Mutational analysis of a minibinder against N-acetylmuramoyl-L-alanine amidase

The target is N-acetylmuramoyl-L-alanine amidase, or possibly one domain of it.

Target sequence: MREATNYIVVHCSASPASAAHVDAKEIDRWHRKRGWLKIGYHFVITRDAVLQKGRDLDAPGAHVQGHNHEAIGICLVGGTKDDWKTPEDNFTHRQLALLHVILKELRSFYPKANIVGHWELDPKKACPVFDIRKYLADRPELAPVS

Starting binder sequence: MLANIVKILLEEMGIPVLVIFPDPNKKDKDGKPVYERVRLNPDTTSEEERAEVLKRLAEAEKAEDLFSIVIKVLPQ

This is the structural model for those sequences.
Amino acid sequence: MREATNYIVVHCSASPASAAHVDAKEIDRWHRKRGWLKIGYHFVITRDAVLQKGRDLDAPGAHVQGHNHEAIGICLVGGTKDDWKTPEDNFTHRQLALLHVILKELRSFYPKANIVGHWELDPKKACPVFDIRKYLADRPELAPVS
Amino acid sequence: MLANIVKILLEEMGIPVLVIFPDPNKKDKDGKPVYERVRLNPDTTSEEERAEVLKRLAEAEKAEDLFSIVIKVLPQ
């Protein structure tokens, strides 16, 4: 079980907008091939704005080295051009609306948690590619409660 | 959690939602879950139907099944 929740970390799958097959089941396959027991994220938001459950909310994730015991992970499917490499902000308005509601619900449980992009805890990453700081600034109800 | 996300989408955001989940009270002849597939509309779905779907979704959420629950934000 996670003893604390200091972060809610937003990720992308680093996959193209055109890769309609990428979902929690596909990511679970990727993560198991890396040697993990199952998908490392708690939630997945697909290209069609489908919320899928990953790990149980109370379980540690496997999505951010050094922080998995204190962080909830949310993965938006997308984030690259068709080469599966070049960063591209290709998230849909529906994906971002769903993310907002997920974050609002999580905020009610974790009033002090910091909502961050993966790159803020691992600066070598571009993940989640879209401008998470502006996204949060535009949605002040998501700010942590002091 | 998931049931409340659906509630917020419908009631606060006015966004129609498709939910797909294993019915906690039904099994097929092979003992596998029977899936519910329900479209919830903020304007036309009755309070009674919403409450019943959200209750069953909350019950299904407690079962450990990584890929069984689908919540899809629909176009307006």
């Amino acid at each position: 079980m996670r003893e604390a929740t200091n972060y809610i970390v937003v990720h992308c799958s680093a996959s193209p907008a055109s890769a309609a097959h990428v979902d929690a089941k596909e990511i679970d396959r990727w993560h198991r091939k890396r040697g993990w027991l199952k998908i490392g994220y708690h939630f997945v938001i697909t290209r069609d704005a489908v919320l899928q459950k990953g790990r149980d909310l109370d379980a540690p994730g496997a999505h951010v080295q050094g922080h998995n015991h204190e962080a909830i992970g949310i993965c938006l499917v997308g984030g690259t051009k068709d080469d599966w490499k070049t960063p591209e902000d290709n998230f849909t308005h529906r994906q971002l609306a769903l993310l907002h509601v997920i974050l609002k619900e999580l905020r009610s449980f974790y009033p002090k948690a910091n909502i961050v992009g993966h790159w803020e805890l691992d600066p070598k990453k571009a993940c989640p590619v879209f401008d998470i700081r502006k996204y949060l600034a535009d949605r002040p109800e998501l700010a942590p409660v002091s | 959690m998931l049931a409340n996300i659906v509630k917020i989408l419908l009631e606060e955001m006015g966004i129609p939602v498709l939910v797909i989940f294993p019915d906690p009270n039904k099994k097929d002849k092979d003992g596998k879950p029977v899936y519910e597939r329900v479209r919830l509309n903020p304007d036309t779905t009755s309070e009674e139907e919403r409450a019943e779907v959200l209750k069953r979704l909350a019950e299904a959420e407690k079962a450990e099944d990584l890929f069984s629950i689908v919540i899809k934000v629909l176009p307006q």

All structures and binding effects described here come from computation rather than measurement.

1. After p.Ile8Trp/p.Ile71Trp, the predicted affinity is far lower than that of the starting design, which remains the incumbent. In the binder's third strand, Ile71 pairs backbone to backbone with target Leu51; Trp71 gives this up, instead bonding to the backbone of target Ala49 and reaching Leu98. In the first helix, Trp8 adds contact with target Lys104, but binder Glu12 loses its salt bridge to that lysine. The bulky rings may disturb both parts of the interface.

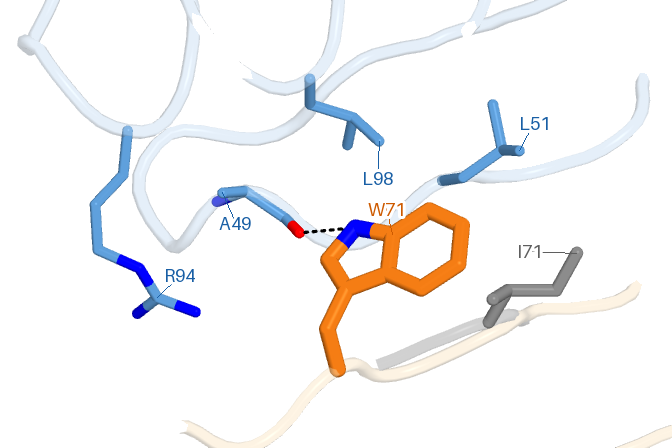
p.Ile71Trp among target Ala49, Leu51, Arg94 and Leu98, with the old binder overlaid on the new pose (old side chain gray, new orange, target blue). Only one of the repeated predictions is pictured each time, with dashes for its possible hydrogen bonds; the text counts only contacts that most of the models share.

2. For p.Leu74Lys/p.Pro75His, predicted binding deteriorates relative to the incumbent. Both original residues, in the binder's tail, only graze target Arg94. His75 hydrogen-bonds to it, but Lys74 finds no lasting partner and binder Val73 no longer rests against the arginine. The new bond may not repay that loss.

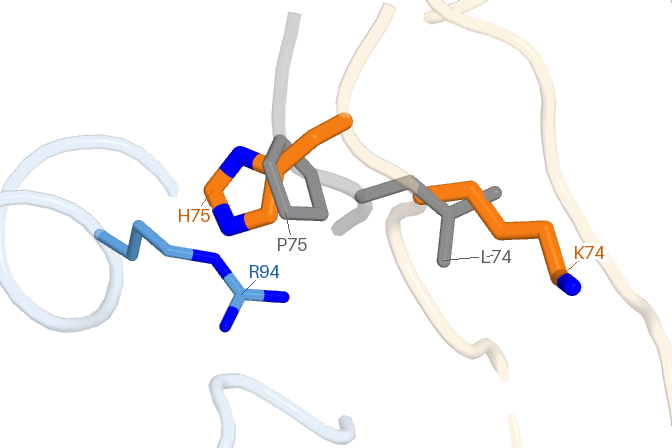
p.Leu74Lys/p.Pro75His beside target Arg94.

3. Against the incumbent, p.Glu61Lys/p.Lys72Arg likely loses on binding. Arg72, in the strand, keeps contact with target Val50 and gains a salt bridge to Asp48. In the binder's second helix, however, position 61 loses its backbone hydrogen bond to target Lys53, perhaps because the two lysines repel.

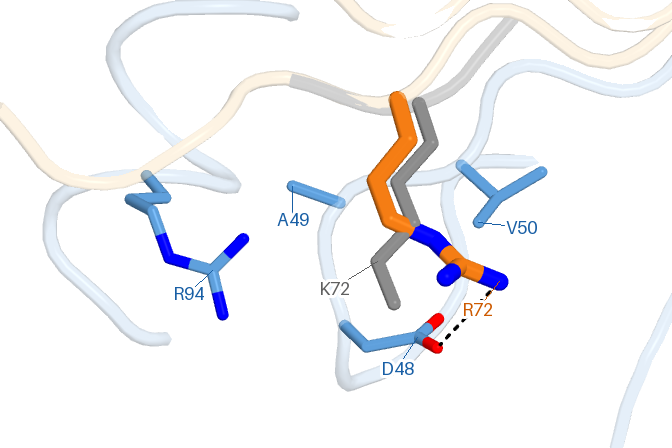
p.Lys72Arg with target Asp48, Ala49, Val50 and Arg94.

4. According to the model, p.Ile8Leu/p.Ala63Gly/p.Phe67Glu/p.Pro75Ile likely diminishes binding greatly. The binder's loop residue Phe67 lies against target Ala24, Lys25 and Asp28, whereas Glu67 retains only Lys25. Gly63 gains a backbone hydrogen bond to target Lys53, and positions 8 and 75 keep similar contacts. Losing the aromatic surface without a compensating salt bridge may contribute.

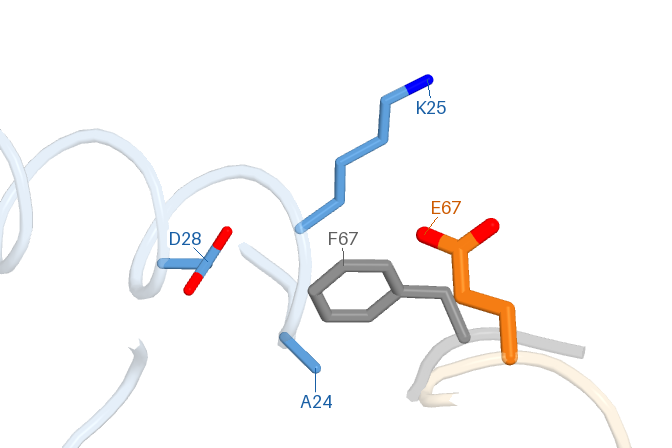
p.Phe67Glu near target Ala24, Lys25 and Asp28.

5. After p.Leu2Phe/p.Phe67Asp, the predicted affinity is higher, and this mutant becomes the incumbent. In the first helix, Leu2 scarcely reaches target Phe43 and Leu51, while the larger Phe2 settles against both. Asp67 abandons the old phenylalanine's contacts but, unlike Glu67 earlier, forms a salt bridge with target Lys53. Binder Leu66 and Pro75 also gain contact with target Lys53 and Arg94, respectively. Better hydrophobic fit, the charge pair or both could account for the gain.

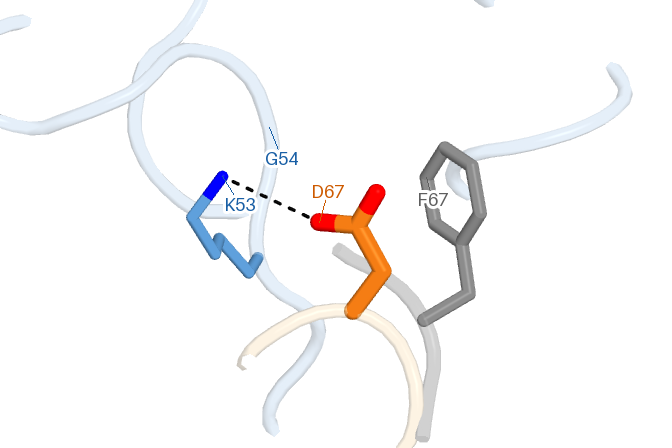
p.Phe67Asp near target Lys53 and Gly54, with the old binder overlaid on the new pose.

6. For p.Met1Val/p.Ile5Asn, predicted binding deteriorates sharply, and the binder cannot be placed reliably. In the incumbent, the terminal Met1 touches target Phe43, Leu57, Glu105 and Leu106, and Ile5 of the first helix touches target Leu51, Val101, Ile102 and Glu105. Shortening one side chain and making the other polar plausibly undermines this largely hydrophobic cluster.

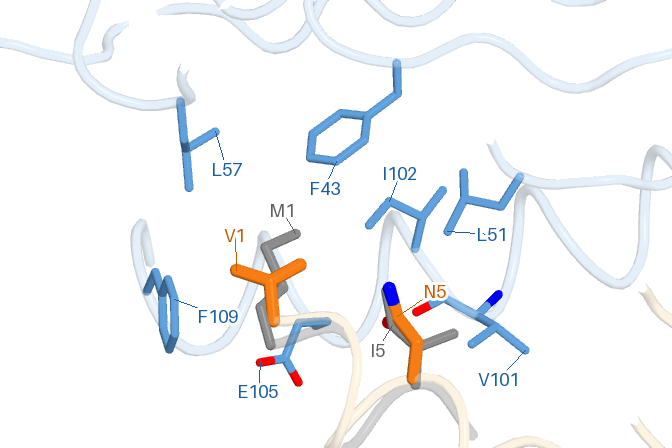
p.Met1Val/p.Ile5Asn with target Phe43, Leu51, Val101, Ile102 and Glu105.

7. Against the incumbent, p.Met1Arg/p.Ile5Tyr/p.Lys72Phe/p.Pro75Asp likely loses heavily on binding. No trustworthy complex emerges, so explanations are tentative. Arg1 brings charge and Tyr5 bulk to the same cluster. Phe72 cannot form the salt bridge that the incumbent's Lys72 makes with target Asp48, and Asp75 replaces a proline resting on target Arg94.

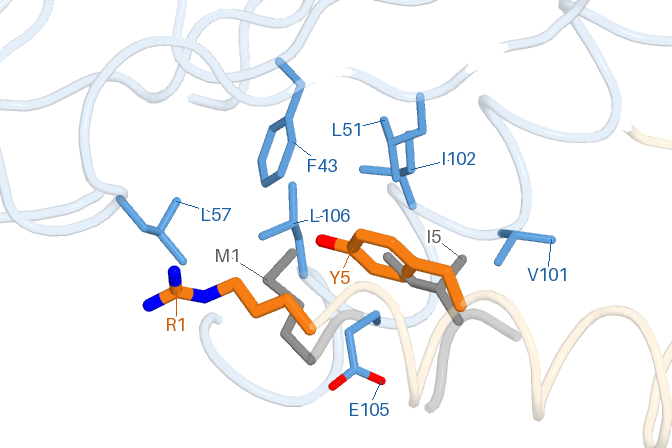
p.Met1Arg/p.Ile5Tyr with target Phe43, Leu51, Ile102, Glu105 and Leu106.

8. The model indicates that p.Asn4Lys/p.Ile69Met likely diminishes binding substantially. Asn4, in the first helix, hydrogen-bonds to target Glu105; Lys4 merely touches it, despite their opposite charges. Binder Phe2 also loses target Phe43, while loop position 69 stays marginal to target Leu51. The short amide may hold the helix in a way lysine cannot.

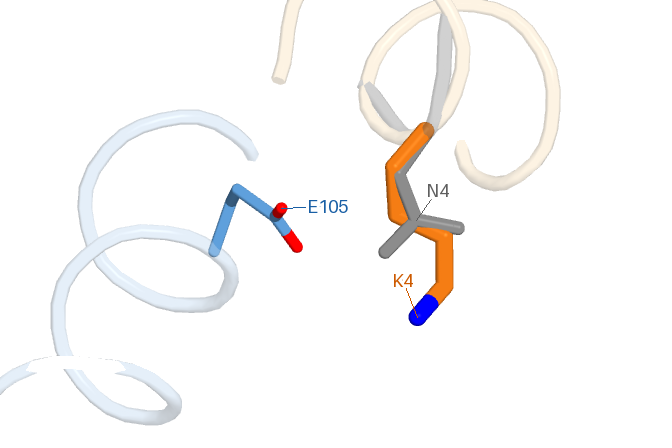
p.Asn4Lys beside target Glu105.

9. After p.Ile5Leu/p.Leu66His, the predicted affinity is much lower. Leu5 keeps target Val101, Ile102 and Glu105 but loses Leu51, and binder Phe2 again leaves target Phe43. In the loop, His66 adds a hydrogen bond to target Lys53, while binder Asp67 and Lys72 approach like charges at target Asp56 and Arg94. Side-chain shape at position 5 may matter as well as hydrophobicity.

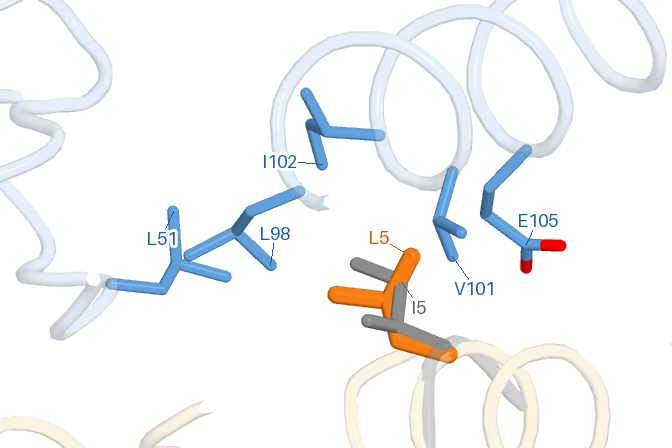
p.Ile5Leu among target Leu51, Leu98, Val101, Ile102 and Glu105.

10. For p.Phe2Leu/p.Ile5Val/p.Glu12Phe/p.Ile15Thr, predicted binding deteriorates severely, leaving the binder's position uncertain. Two hydrophobic side chains facing target Leu51 shrink together, and Phe12 cannot form a salt bridge with target Lys104. Loop residue Ile15 only skims target Ala97, so the helix mutations seem the likelier causes.

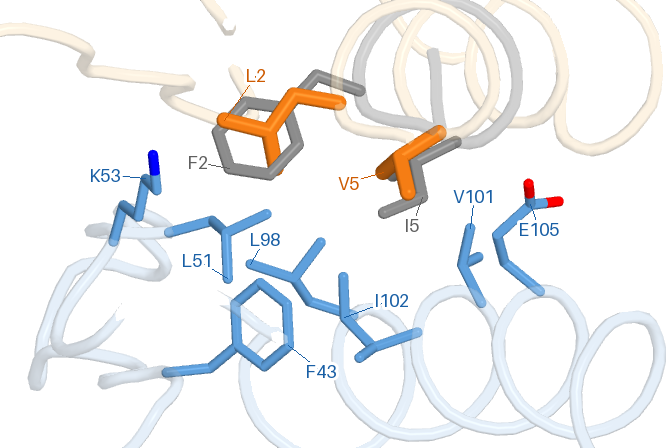
p.Phe2Leu/p.Ile5Val with target Phe43, Leu51, Val101 and Ile102.

11. Against the incumbent, p.Met1Phe/p.Glu12Val/p.Leu66Ala/p.Lys72Arg likely loses on binding by a wide margin. Phe1 keeps the methionine's target partners except Leu57, and Ala66 hardly reaches target Lys53. Val12 loses the salt bridge to target Lys104, and Arg72 here makes none with target Asp48. Forfeiting both charge pairs plausibly contributes.

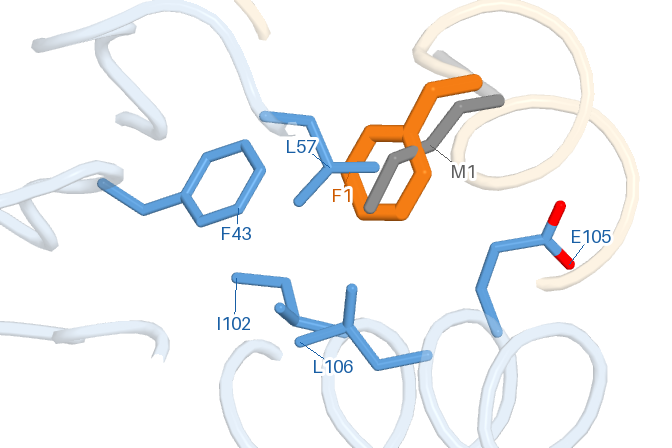
p.Met1Phe among target Phe43, Leu57, Ile102, Glu105 and Leu106.

12. From the model, p.Leu9Ile/p.Glu12Ser/p.Leu66Met/p.Pro75Ala likely diminishes binding greatly. Ile9, in the first helix, preserves contact with target Val101, but Ser12 has no stable partner. Met66 leaves target Lys53 for a faint contact with Asp28, Ala75 only brushes target Arg94, and binder Val73 stops nestling against target Arg94 and Leu98. Both helix and strand appear to loosen.

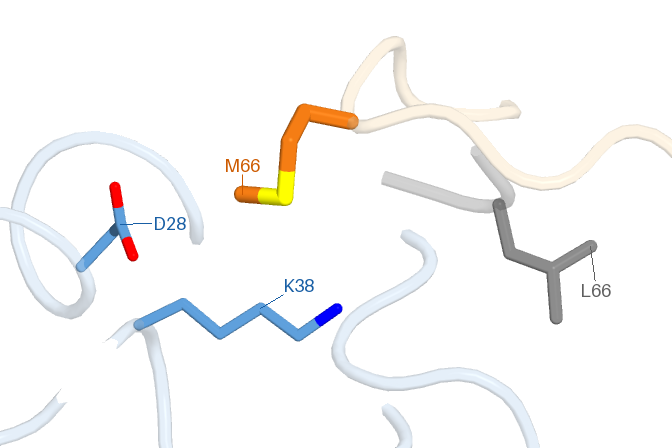
p.Leu66Met near target Asp28 and Lys38, with the old binder overlaid on the new pose.

13. After p.Ile5Val/p.Glu12Asp/p.Leu66Lys/p.Leu74Gln, the predicted affinity is lower. Val5 keeps all the isoleucine's partners, Asp12 preserves the salt bridge to target Lys104, and Gln74 remains peripheral. Lys66 makes only slight contact with target Lys53 and Asp56, and binder Pro75 leaves target Arg94. These modest changes do not clearly explain the decline.

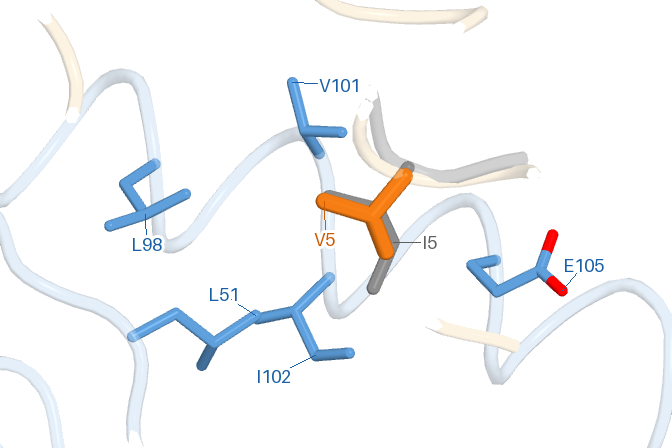
p.Ile5Val among target Leu51, Leu98, Val101, Ile102 and Glu105.

14. For p.Ile8Arg/p.Leu66Ser/p.Val70Thr/p.Lys72Gln, predicted binding improves, and all four mutations pass into the new incumbent. Arg8 still lies against target Val101 and adds a salt bridge to Glu105, although it sits near the like-charged Lys104. Its long side chain suits a site where nonpolar surface borders an acid. In the strand, Thr70 makes fuller contact with target Val50, and Gln72 exchanges the salt bridge with target Asp48 for a hydrogen bond to its backbone. Ser66 hardly contacts target Lys53, and binder Asp67 nears target Asp56. The gains apparently outweigh these costs, though no single mutation can be credited.

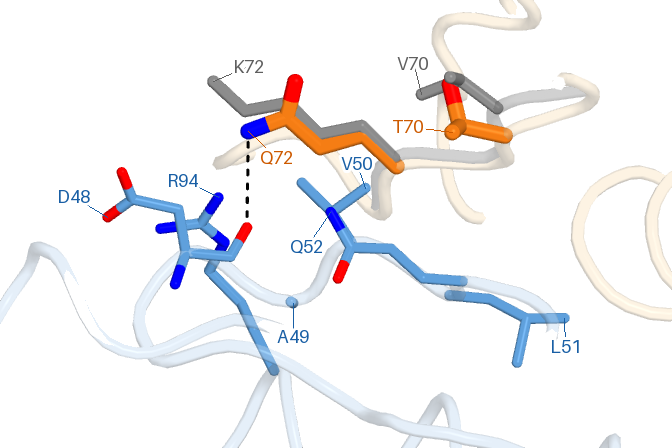
p.Val70Thr/p.Lys72Gln along target Asp48, Ala49, Val50 and Leu51.

15. Against this incumbent, p.Phe2Tyr/p.Arg8Lys/p.Glu12Gln/p.Gln72Phe likely loses heavily on binding. Tyr2 additionally reaches target Lys53, and Lys8 keeps the salt bridge to target Glu105. Gln12, however, offers target Lys104 only a hydrogen bond, and Phe72 loses the bond to target Asp48. Binder Thr70, Val73 and Pro75 also shed contacts, suggesting a less well seated strand.

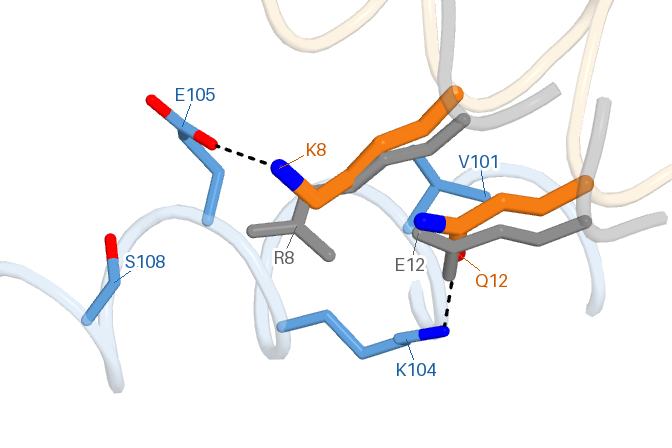
p.Arg8Lys/p.Glu12Gln facing target Val101, Lys104, Glu105 and Ser108.

16. In the model, p.Asn4Leu/p.Gln72Ile likely diminishes binding substantially. Leu4 gains contact with target Phe109 and Ile72 keeps target Val50, but their hydrogen bonds to target Glu105 and Asp48 disappear. Binder Val73 also loses its backbone pairing with target Ala49. Added hydrophobic surface seems a poor substitute for these directional bonds.

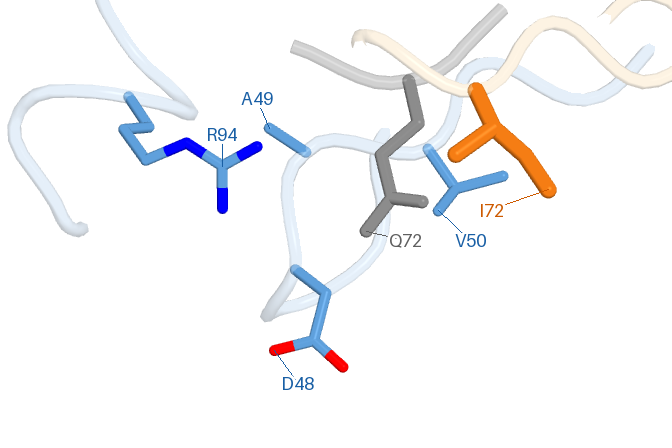
p.Gln72Ile with target Asp48, Ala49, Val50 and Arg94.

17. After p.Met1Leu/p.Arg8Glu/p.Val73Gln/p.Leu74Tyr, the predicted affinity is far lower. Leu1 adds target Phe109, while Tyr74 has no consistent contact. Glu8 forms a salt bridge with target Lys104, but the bridges from binder positions 8 to target Glu105 and 12 to Lys104 are lost. Gln73 gives up the valine's pairing with target Ala49 and its close fit against Arg94 and Leu98, probably because a polar side chain suits that spot poorly.

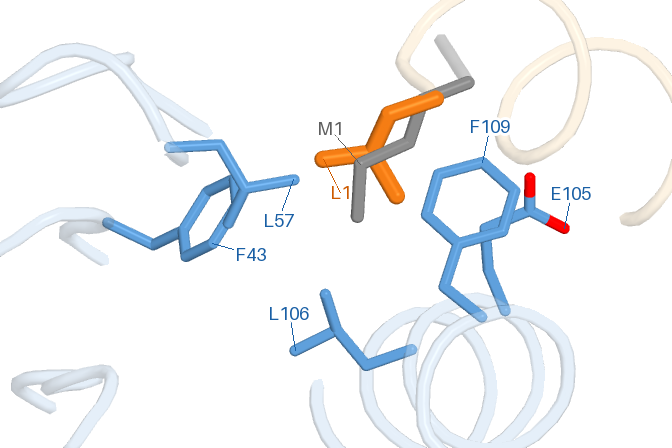
p.Met1Leu among target Phe43, Leu57, Glu105, Leu106 and Phe109.

18. For p.Leu9Phe/p.Val73Ile, predicted binding deteriorates sharply. Phe9 extends from target Val101 to Ala97 and Leu98, and Ile73 keeps the valine's contacts while also reaching Ala97. The contacts do not explain the loss, although two enlarged side chains converging on the same target residues could crowd each other.

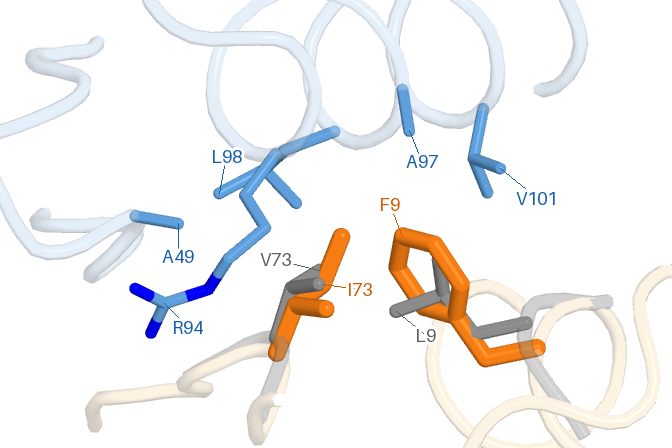
p.Leu9Phe/p.Val73Ile around target Ala49, Arg94, Ala97, Leu98 and Val101.

The best design overall is mutant 14, which carries p.Leu2Phe/p.Ile8Arg/p.Leu66Ser/p.Phe67Asp/p.Val70Thr/p.Lys72Gln. It is predicted to bind far better than the starting design, with a confidently modelled interface.

Final binder sequence: MFANIVKRLLEEMGIPVLVIFPDPNKKDKDGKPVYERVRLNPDTTSEEERAEVLKRLAEAEKAEDSDSITIQVLPQ

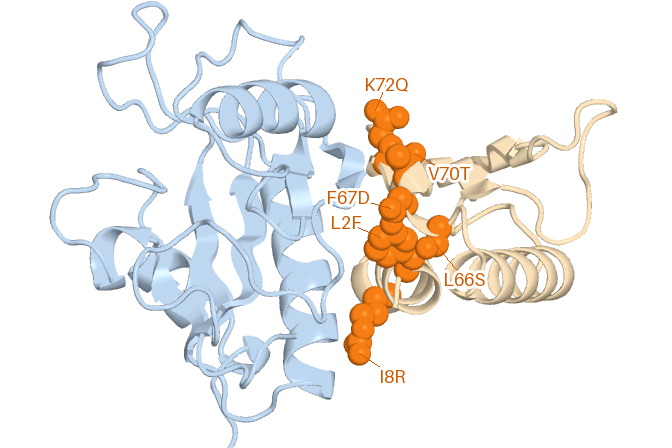
The final complex, with the target pale blue, the binder pale orange and the side chains that differ from the start as orange spheres.

Because every mutant combines mutations, preferences at single positions remain inferences. On and beside the binder's first helix, the predictions favor Met1, Phe2, Ile5, Leu9 and Met13 covering the hydrophobic surface of target Phe43, Leu51, Val101, Ile102 and Leu106. At its edge they favor matched polar groups: binder Asn4 and Arg8 for target Glu105, and an acid at position 12 for target Lys104.

In the binder's strand, they favor Ile71 and Val73, whose backbones pair with target Leu51 and Ala49, with Thr70 and Gln72 against target Val50 and the glutamine bonded to the Asp48 backbone. On either side, binder Asp67 complements target Lys53 and Pro75 rests on target Arg94. The predictions argue against charged or polar replacements at binder positions 1, 5 and 73, extra bulk at 9, 71 and 73, neutralizing position 12, and trading the hydrogen bonds at 4 and 72 for hydrophobic contact.